# A minibinder against a GNAT acetyltransferase domain protein

The target was the acetyltransferase (GNAT) domain-containing protein from Acetanaerobacterium elongatum.

Target sequence: MIIENLQVAEPSQLEMVWDIFTRAVVQMNSIGINQWDELYPDKAILLEDIQKQQLYIFSVDDQPAACAVLNEEQSEEYREVQWQYTNGRIAVIHRVCVDPRLQNRGIAKKLLVQVEELFKRQGYTSVRLDAFSQNPYSNRLYHGAGYVARGEIFFRKGKFYCYEKLL

Starting binder: MKSLREAKEILERLLAELEEEGEVDFAYVNRNLVVVALFLFEMGKEELSEEDRRILEEAREIYREAMRIYKRRIREVRR

This is the structural model for those sequences.
Amino acid sequence: MIIENLQVAEPSQLEMVWDIFTRAVVQMNSIGINQWDELYPDKAILLEDIQKQQLYIFSVDDQPAACAVLNEEQSEEYREVQWQYTNGRIAVIHRVCVDPRLQNRGIAKKLLVQVEELFKRQGYTSVRLDAFSQNPYSNRLYHGAGYVARGEIFFRKGKFYCYEKLL
Amino acid sequence: MKSLREAKEILERLLAELEEEGEVDFAYVNRNLVVVALFLFEMGKEELSEEDRRILEEAREIYREAMRIYKRRIREVRR
């Protein structure tokens, strides 16, 4: 029996979370997806996410496999996007990261399903996120999961697509 | 790190550096923010004297302000 769970990270797990992010940065850069650099991900910011109880660890058979930061914080650039789902409580997904040692096992899709179920239980009515335009894996993931692109925003690394989904 | 007073002093120095105009040593600030935050977390689990509880609360306030400024400064560099 395979056991999957999504749990809030504790400060004692910072190094393990940091290791996952570090491996993911190396992997993405090695295949030309330069979404992250030496200034991001940032260990102090990840620790703050943990302290706010907003960083979640997705585990398979007690092995941490992925992380995501879940909150209600929207980048200022989100104001430029013509969102369709504006009623009710809006959740935001940030910093989705899958341990590259566990790639090609559908981890990101499984994480997303559990995150959406968590949001529904918490009373959120819709979800927003952004994805780097040059990362085909994340864009394929969200499109395949029923997210709809509503616009584009620009950060230092370039163009990001803004997605939303009604829960 | 040996004491709440030491942690508070470190945070005061980090805040002063973050508030100065000019280049910030982000690696130094990042490392110390992490170390101090973990220390304050562990101290929060302890039974503390009234004075130590006050120092902990003061340190937490400085930490939150330092993190606020840190995030602003590092975002400006990431532009």

All structures and binding outcomes here were computed by a predictive model, not measured.

## The edges of the interface

The first candidate carried F26H, at a helix 2 position with no steady target contact. It scored below its parent, the starting binder. H26 made no steady contact either, but binder N30 traded its hydrogen bond to target D42 for one to the backbone of A44, and binder L38 left target P11. Any effect was probably indirect.

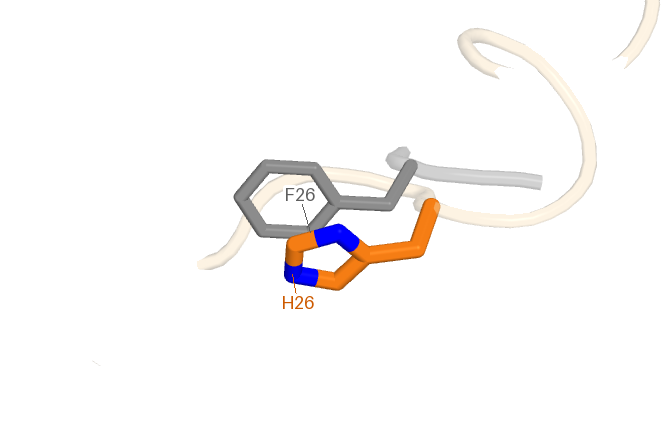
F26H, with the old side chain gray and the new one orange; target residues, blue in close-ups, were too distant to draw. Dashes in these pictures mark polar contacts in a single prediction; the discussion ignores those that don't recur across predictions.

R78D replaced a helix 3 arginine that lay against target Y40 and the like-charged R156. Computed binding went down. D78 formed a salt bridge with target R156 but gave up Y40, suggesting that the long side chain's packing mattered more than matching charges.

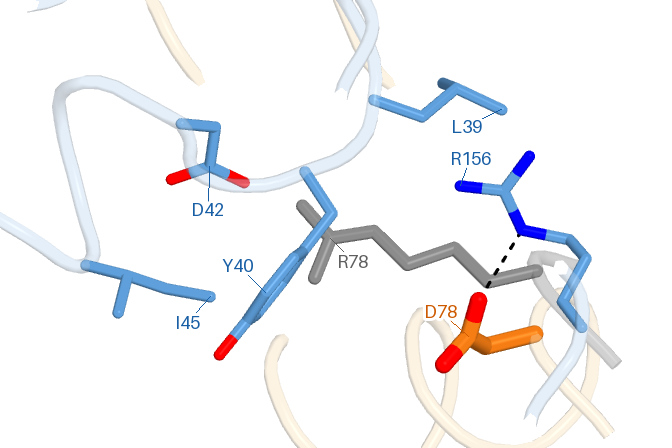
R78D with target L39, Y40, D42, I45 and R156.

## Helix 2 and its neighbors on helix 3

N30S/A37G/F41W altered the face of helix 2. In the parent, N30 hydrogen-bonded to target D42 and touched A44, A37 grazed target L47 and Q51, and F41 rested on target P11. The candidate was predicted to bind more tightly and became the parent. S30 kept the hydrogen bond, W41 covered target S12 as well as P11, and binder L33 gained contact with target A44. The broader ring and smaller neighbors may have seated the helix better, though no change was tested alone.

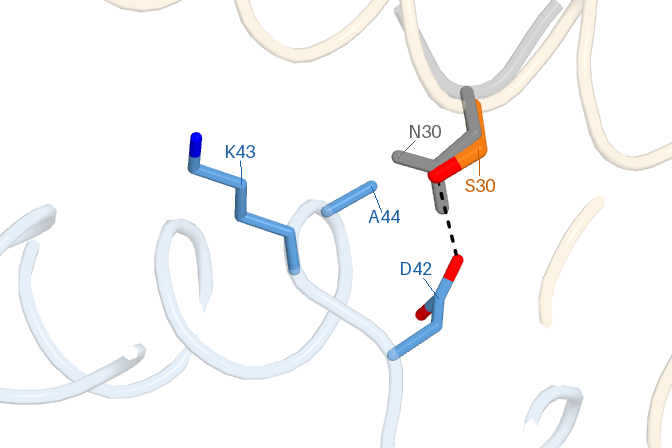
N30S with target D42, K43 and A44.

G37I put a branched side chain where glycine had only skimmed target L47 and Q51. It scored far below the parent. I37 packed against both, but binder L33, L38 and W41 lost their respective contacts with target A44, P11 and S12. The local gain apparently cost the fit along the helix.

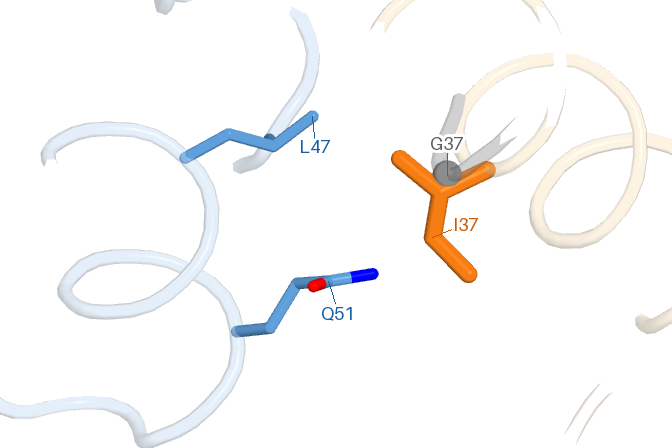
G37I with target L47 and Q51.

L33H/G37K/Y70F changed that glycine, the leucine on target A44, and a helix 3 tyrosine hydrogen-bonded to target D42. Computed binding fell sharply. The binder could not be placed reliably, so there were no new contacts to interpret. Removing the tyrosine hydroxyl was one of several possible causes.

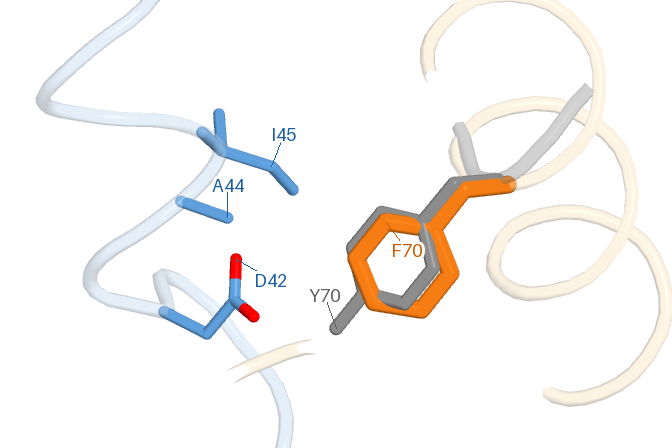
Y70F, laid onto the parent's pose, with target D42, A44 and I45.

In K2D/G37S/R78Y, the glycine changed along with a loop lysine that had no steady contact, and with R78, which in this parent touched target L39 and Y40 and hydrogen-bonded to L39 and R156. The combination was computed to be unfavorable. S37 hydrogen-bonded to target Q51, Y78 kept only the packing against target L39, and helix 2 lost the same contacts as with G37I. Either interface change could have contributed.

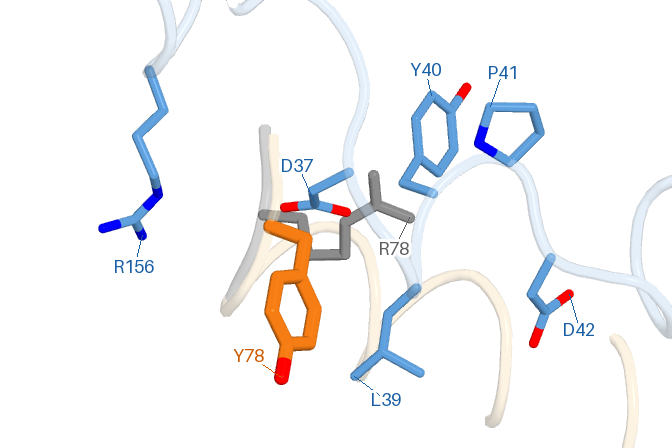
R78Y with nearby target residues, including L39, Y40 and R156.

V34R replaced the helix 2 valine seated on target K43 and A44. This candidate was predicted to bind much more weakly. R34 touched the same residues, but the binder shifted, and its L33, L38 and W41 each lost a contact. A long, positive side chain probably fitted poorly in a close-packed spot beside a target lysine.

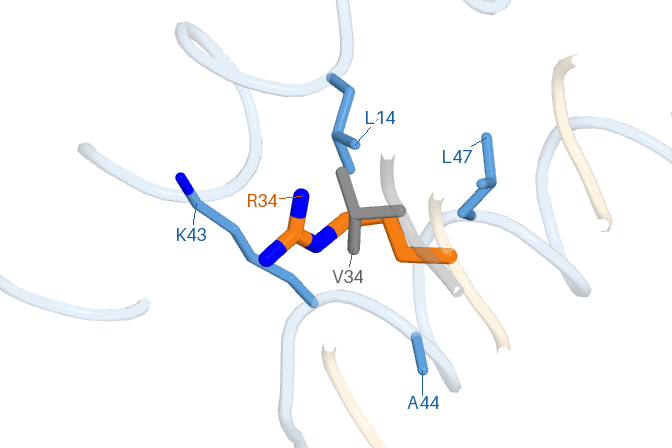
V34R with target L14, K43, A44 and L47.

V34L/Y63F/Y70Q changed the same valine and two helix 3 tyrosines, which hydrogen-bonded to target Q51 and D42 respectively. It scored far below the parent. No trustworthy binding arrangement emerged, leaving the added bulk and the altered polar groups as inseparable suspects.

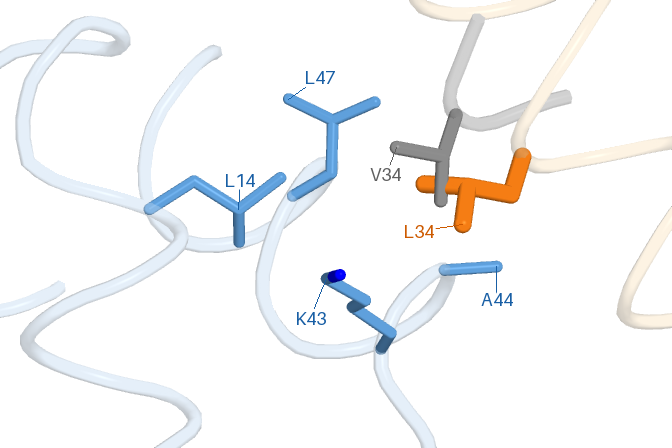
V34L with target L14, K43, A44 and L47.

L38A shortened a helix 2 leucine that lay across target P11, L14 and L47. Computed binding went down. A38 only brushed target L47 and Q51, and binder W41 slipped off target S12. Alanine was probably too small to cover this hydrophobic patch.

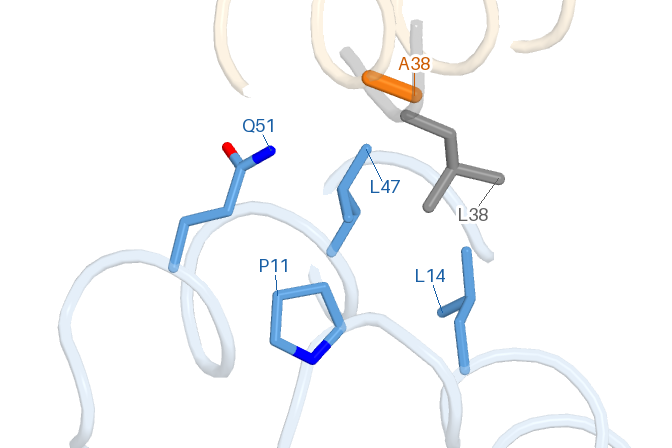
L38A with target P11, L14, L47 and Q51.

## The binder's C-terminal end

I74G/R78Q/R79E altered the end of helix 3 and the tail. Binder I74 had grazed target L39, D42 and I45, R78 had engaged target L39, Y40 and R156, and R79 had reached target S75, F155 and R156. The set was computed to be strongly unfavorable. G74 and E79 had no steady contacts, and Q78 scarcely reached target Y40. Losing the hold at this end likely explained the drop, and glycine may also have loosened the helix.

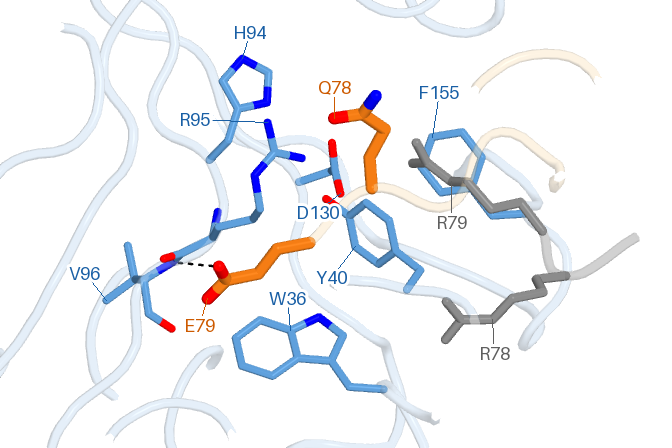
R78Q/R79E, with the parent laid onto the new pose and target residues including W36, Y40, R95 and F155.

## Opposite target L47, E48 and Q51

G37W placed the largest side chain at the glycine bordering target L47 and Q51. Computed binding was essentially unchanged, and the parent stayed. W37 packed against target P11, L47 and Q51, while binder L38 lost P11 and L47. The ring seemed to take over the leucine's role without adding to it.

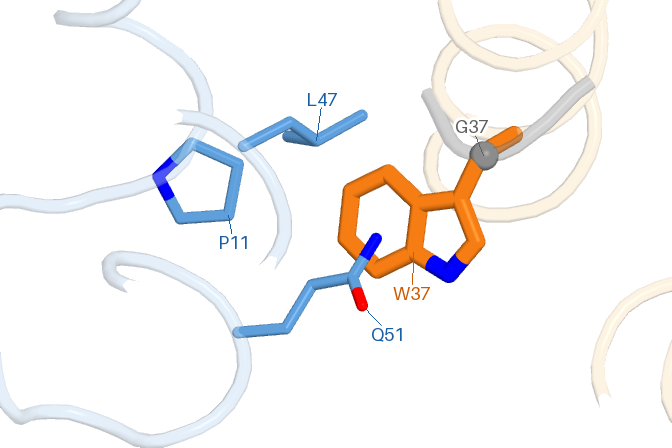
G37W with target P11, L47 and Q51.

G37S, this time alone, added a small polar group at the same lightly touching position. It was predicted to bind far more weakly. S37 hydrogen-bonded to target Q51, and binder R78 lost its bond to the backbone of target L39. These contacts did not explain so large a drop, or why the earlier candidate containing G37S suffered less.

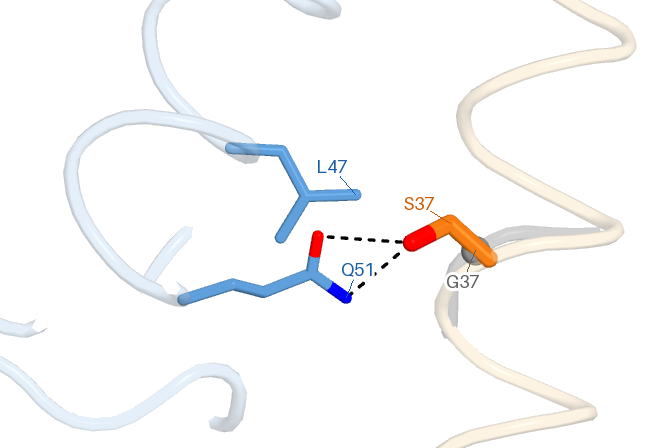
G37S with target L47 and Q51.

W41E/M67R/K71R replaced the tryptophan on target P11 and S12, a helix 3 methionine on target A44 and E48, and a lysine salt-bridged to E48. It scored about level with the parent and was not kept. E41 and R67 hydrogen-bonded to target Q51, both arginines paired with target E48, and R71 also paired with target D49. Lost packing, the cost of stripping water from charges, and the nearness of R71 to target R95 may have offset these gains.

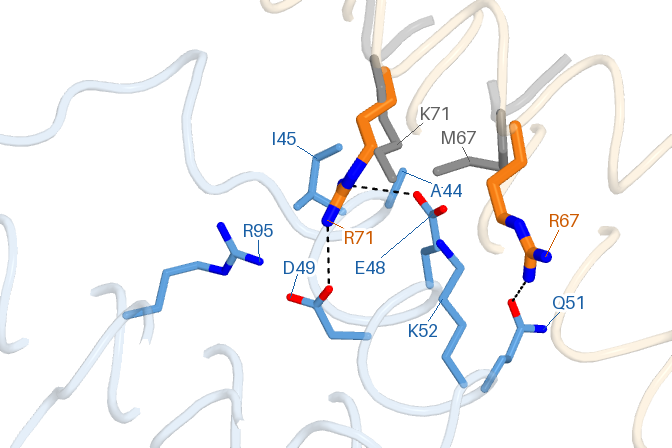
M67R/K71R with target residues including E48, D49, Q51 and R95.

## Around target D42 and A44

Y70H exchanged the helix 3 ring that lay against target D42 and hydrogen-bonded to it. Computed binding went up, and this candidate became the parent. H70 kept both interactions. Binder F26 and I74 now packed against target L39 while R78 let go of it, and binder S30 gained a bond to the backbone of target A44. The shorter ring may have let its neighbors settle while still satisfying the aspartate.

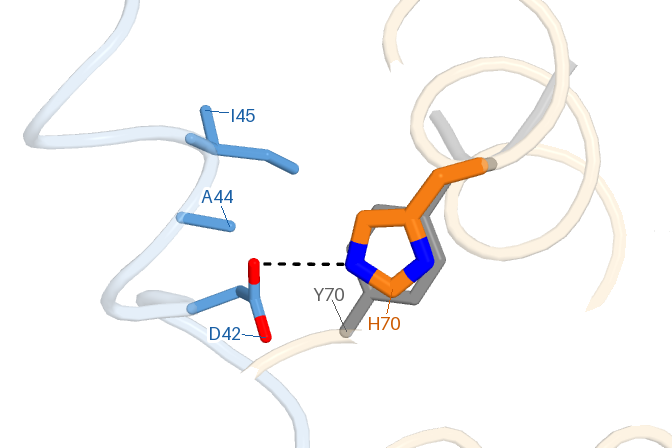
Y70H with target D42, A44 and I45.

H70R swapped that histidine, the partner of target D42, for a full positive charge. Predicted binding held about steady, so histidine stayed. R70 formed a salt bridge with D42, but binder S30, L33 and L38 each lost a contact. Better charge pairing was plausibly balanced by a poorer fit of helix 2.

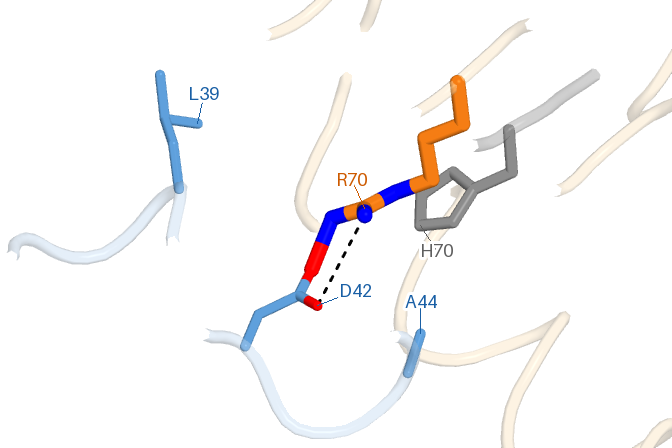
H70R with target L39, D42 and A44.

G37Y/M67I/R75H changed the glycine near target L47 and Q51, the methionine on target A44 and E48, and a helix 3 arginine that just reached target E76. It scored below the parent. Y37 packed against target P11, L47 and Q51, I67 kept the methionine's partners, and H75 skimmed target E77 and F155. The contacts offered no clear reason for the decline.

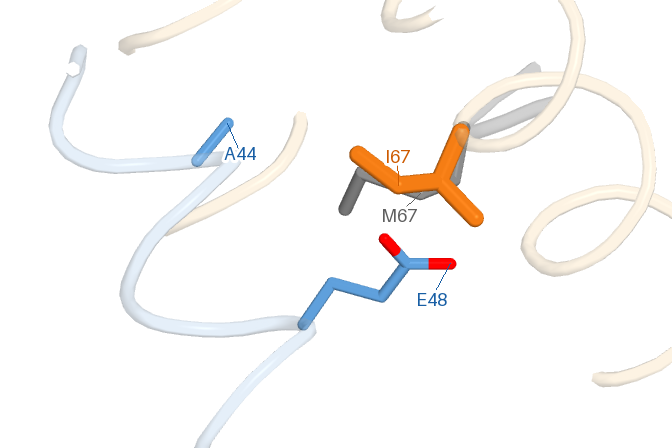
M67I with target A44 and E48.

I74N put an amide in place of the helix 3 isoleucine nestled among target L39, D42 and I45. The change was computed to be unfavorable. N74 still touched I45 and hydrogen-bonded to the backbone of L39, but neither it nor binder F26 packed against that leucine. Hydrophobic cover appeared to be worth more here than a hydrogen bond.

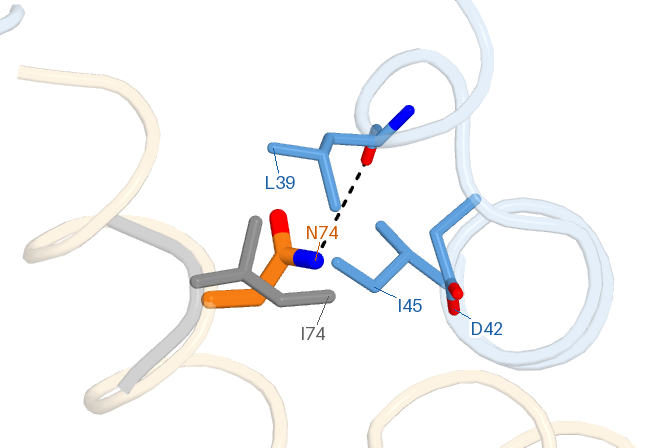
I74N with target L39, D42 and I45.

V34L, now alone, enlarged the valine on target K43 and A44. The candidate was predicted to bind more weakly. L34 additionally reached target L47, but binder S30 and L33 lost target A44, and binder L38 lost target P11. As with arginine, the extra length probably unseated neighboring residues.

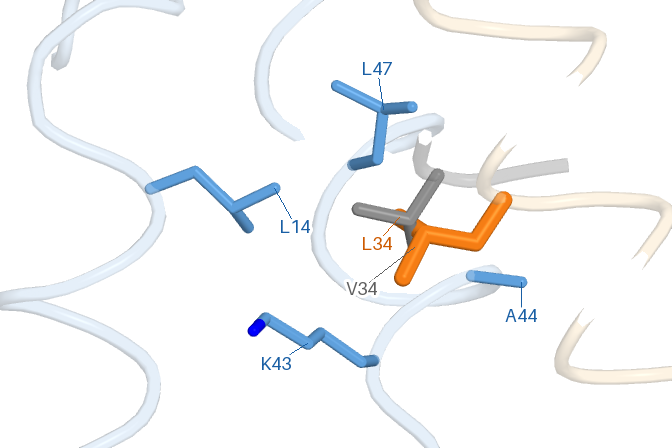
V34L with target L14, K43, A44 and L47.

## The whole interface

The best design carried N30S/A37G/F41W/Y70H and scored far above the starting binder.

Final binder: MKSLREAKEILERLLAELEEEGEVDFAYVSRNLVVVGLFLWEMGKEELSEEDRRILEEAREIYREAMRIHKRRIREVRR

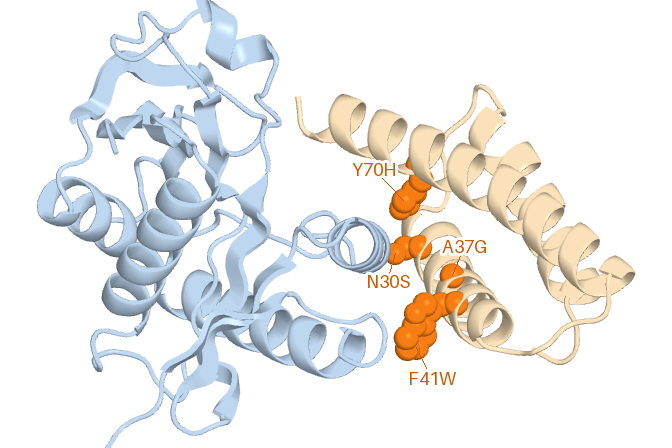
The final complex, with the target pale blue, the binder pale orange and the side chains that differ from the start as orange spheres.

On binder helix 2, the predictions favored a compact valine at 34 against target K43 and A44, and a leucine-sized hydrophobic group at 38 over target P11 and L47. They also favored S30, G37 and W41 as a set, with serine bonding to target D42 and A44 and tryptophan covering target P11 and S12.

On helix 3, they favored a hydrogen-bond donor at 70 facing target D42, where histidine scored above tyrosine and about level with arginine. Hydrophobic I74 suited target L39 and I45, and arginine at 78, reaching target Y40, was preferred to aspartate. Binder Y63, M67 and K71 covered the area around target E48 and Q51, though none was varied alone.

The predictions argued against longer side chains at binder position 34, alanine at 38, histidine at 26, asparagine at 74 and stripping the C-terminal contacts. At 37, isoleucine and serine were strongly disfavored while tryptophan was tolerated, so size alone was no guide. A new hydrogen bond, salt bridge or packing contact often brought no computed benefit when it came at the expense of existing packing.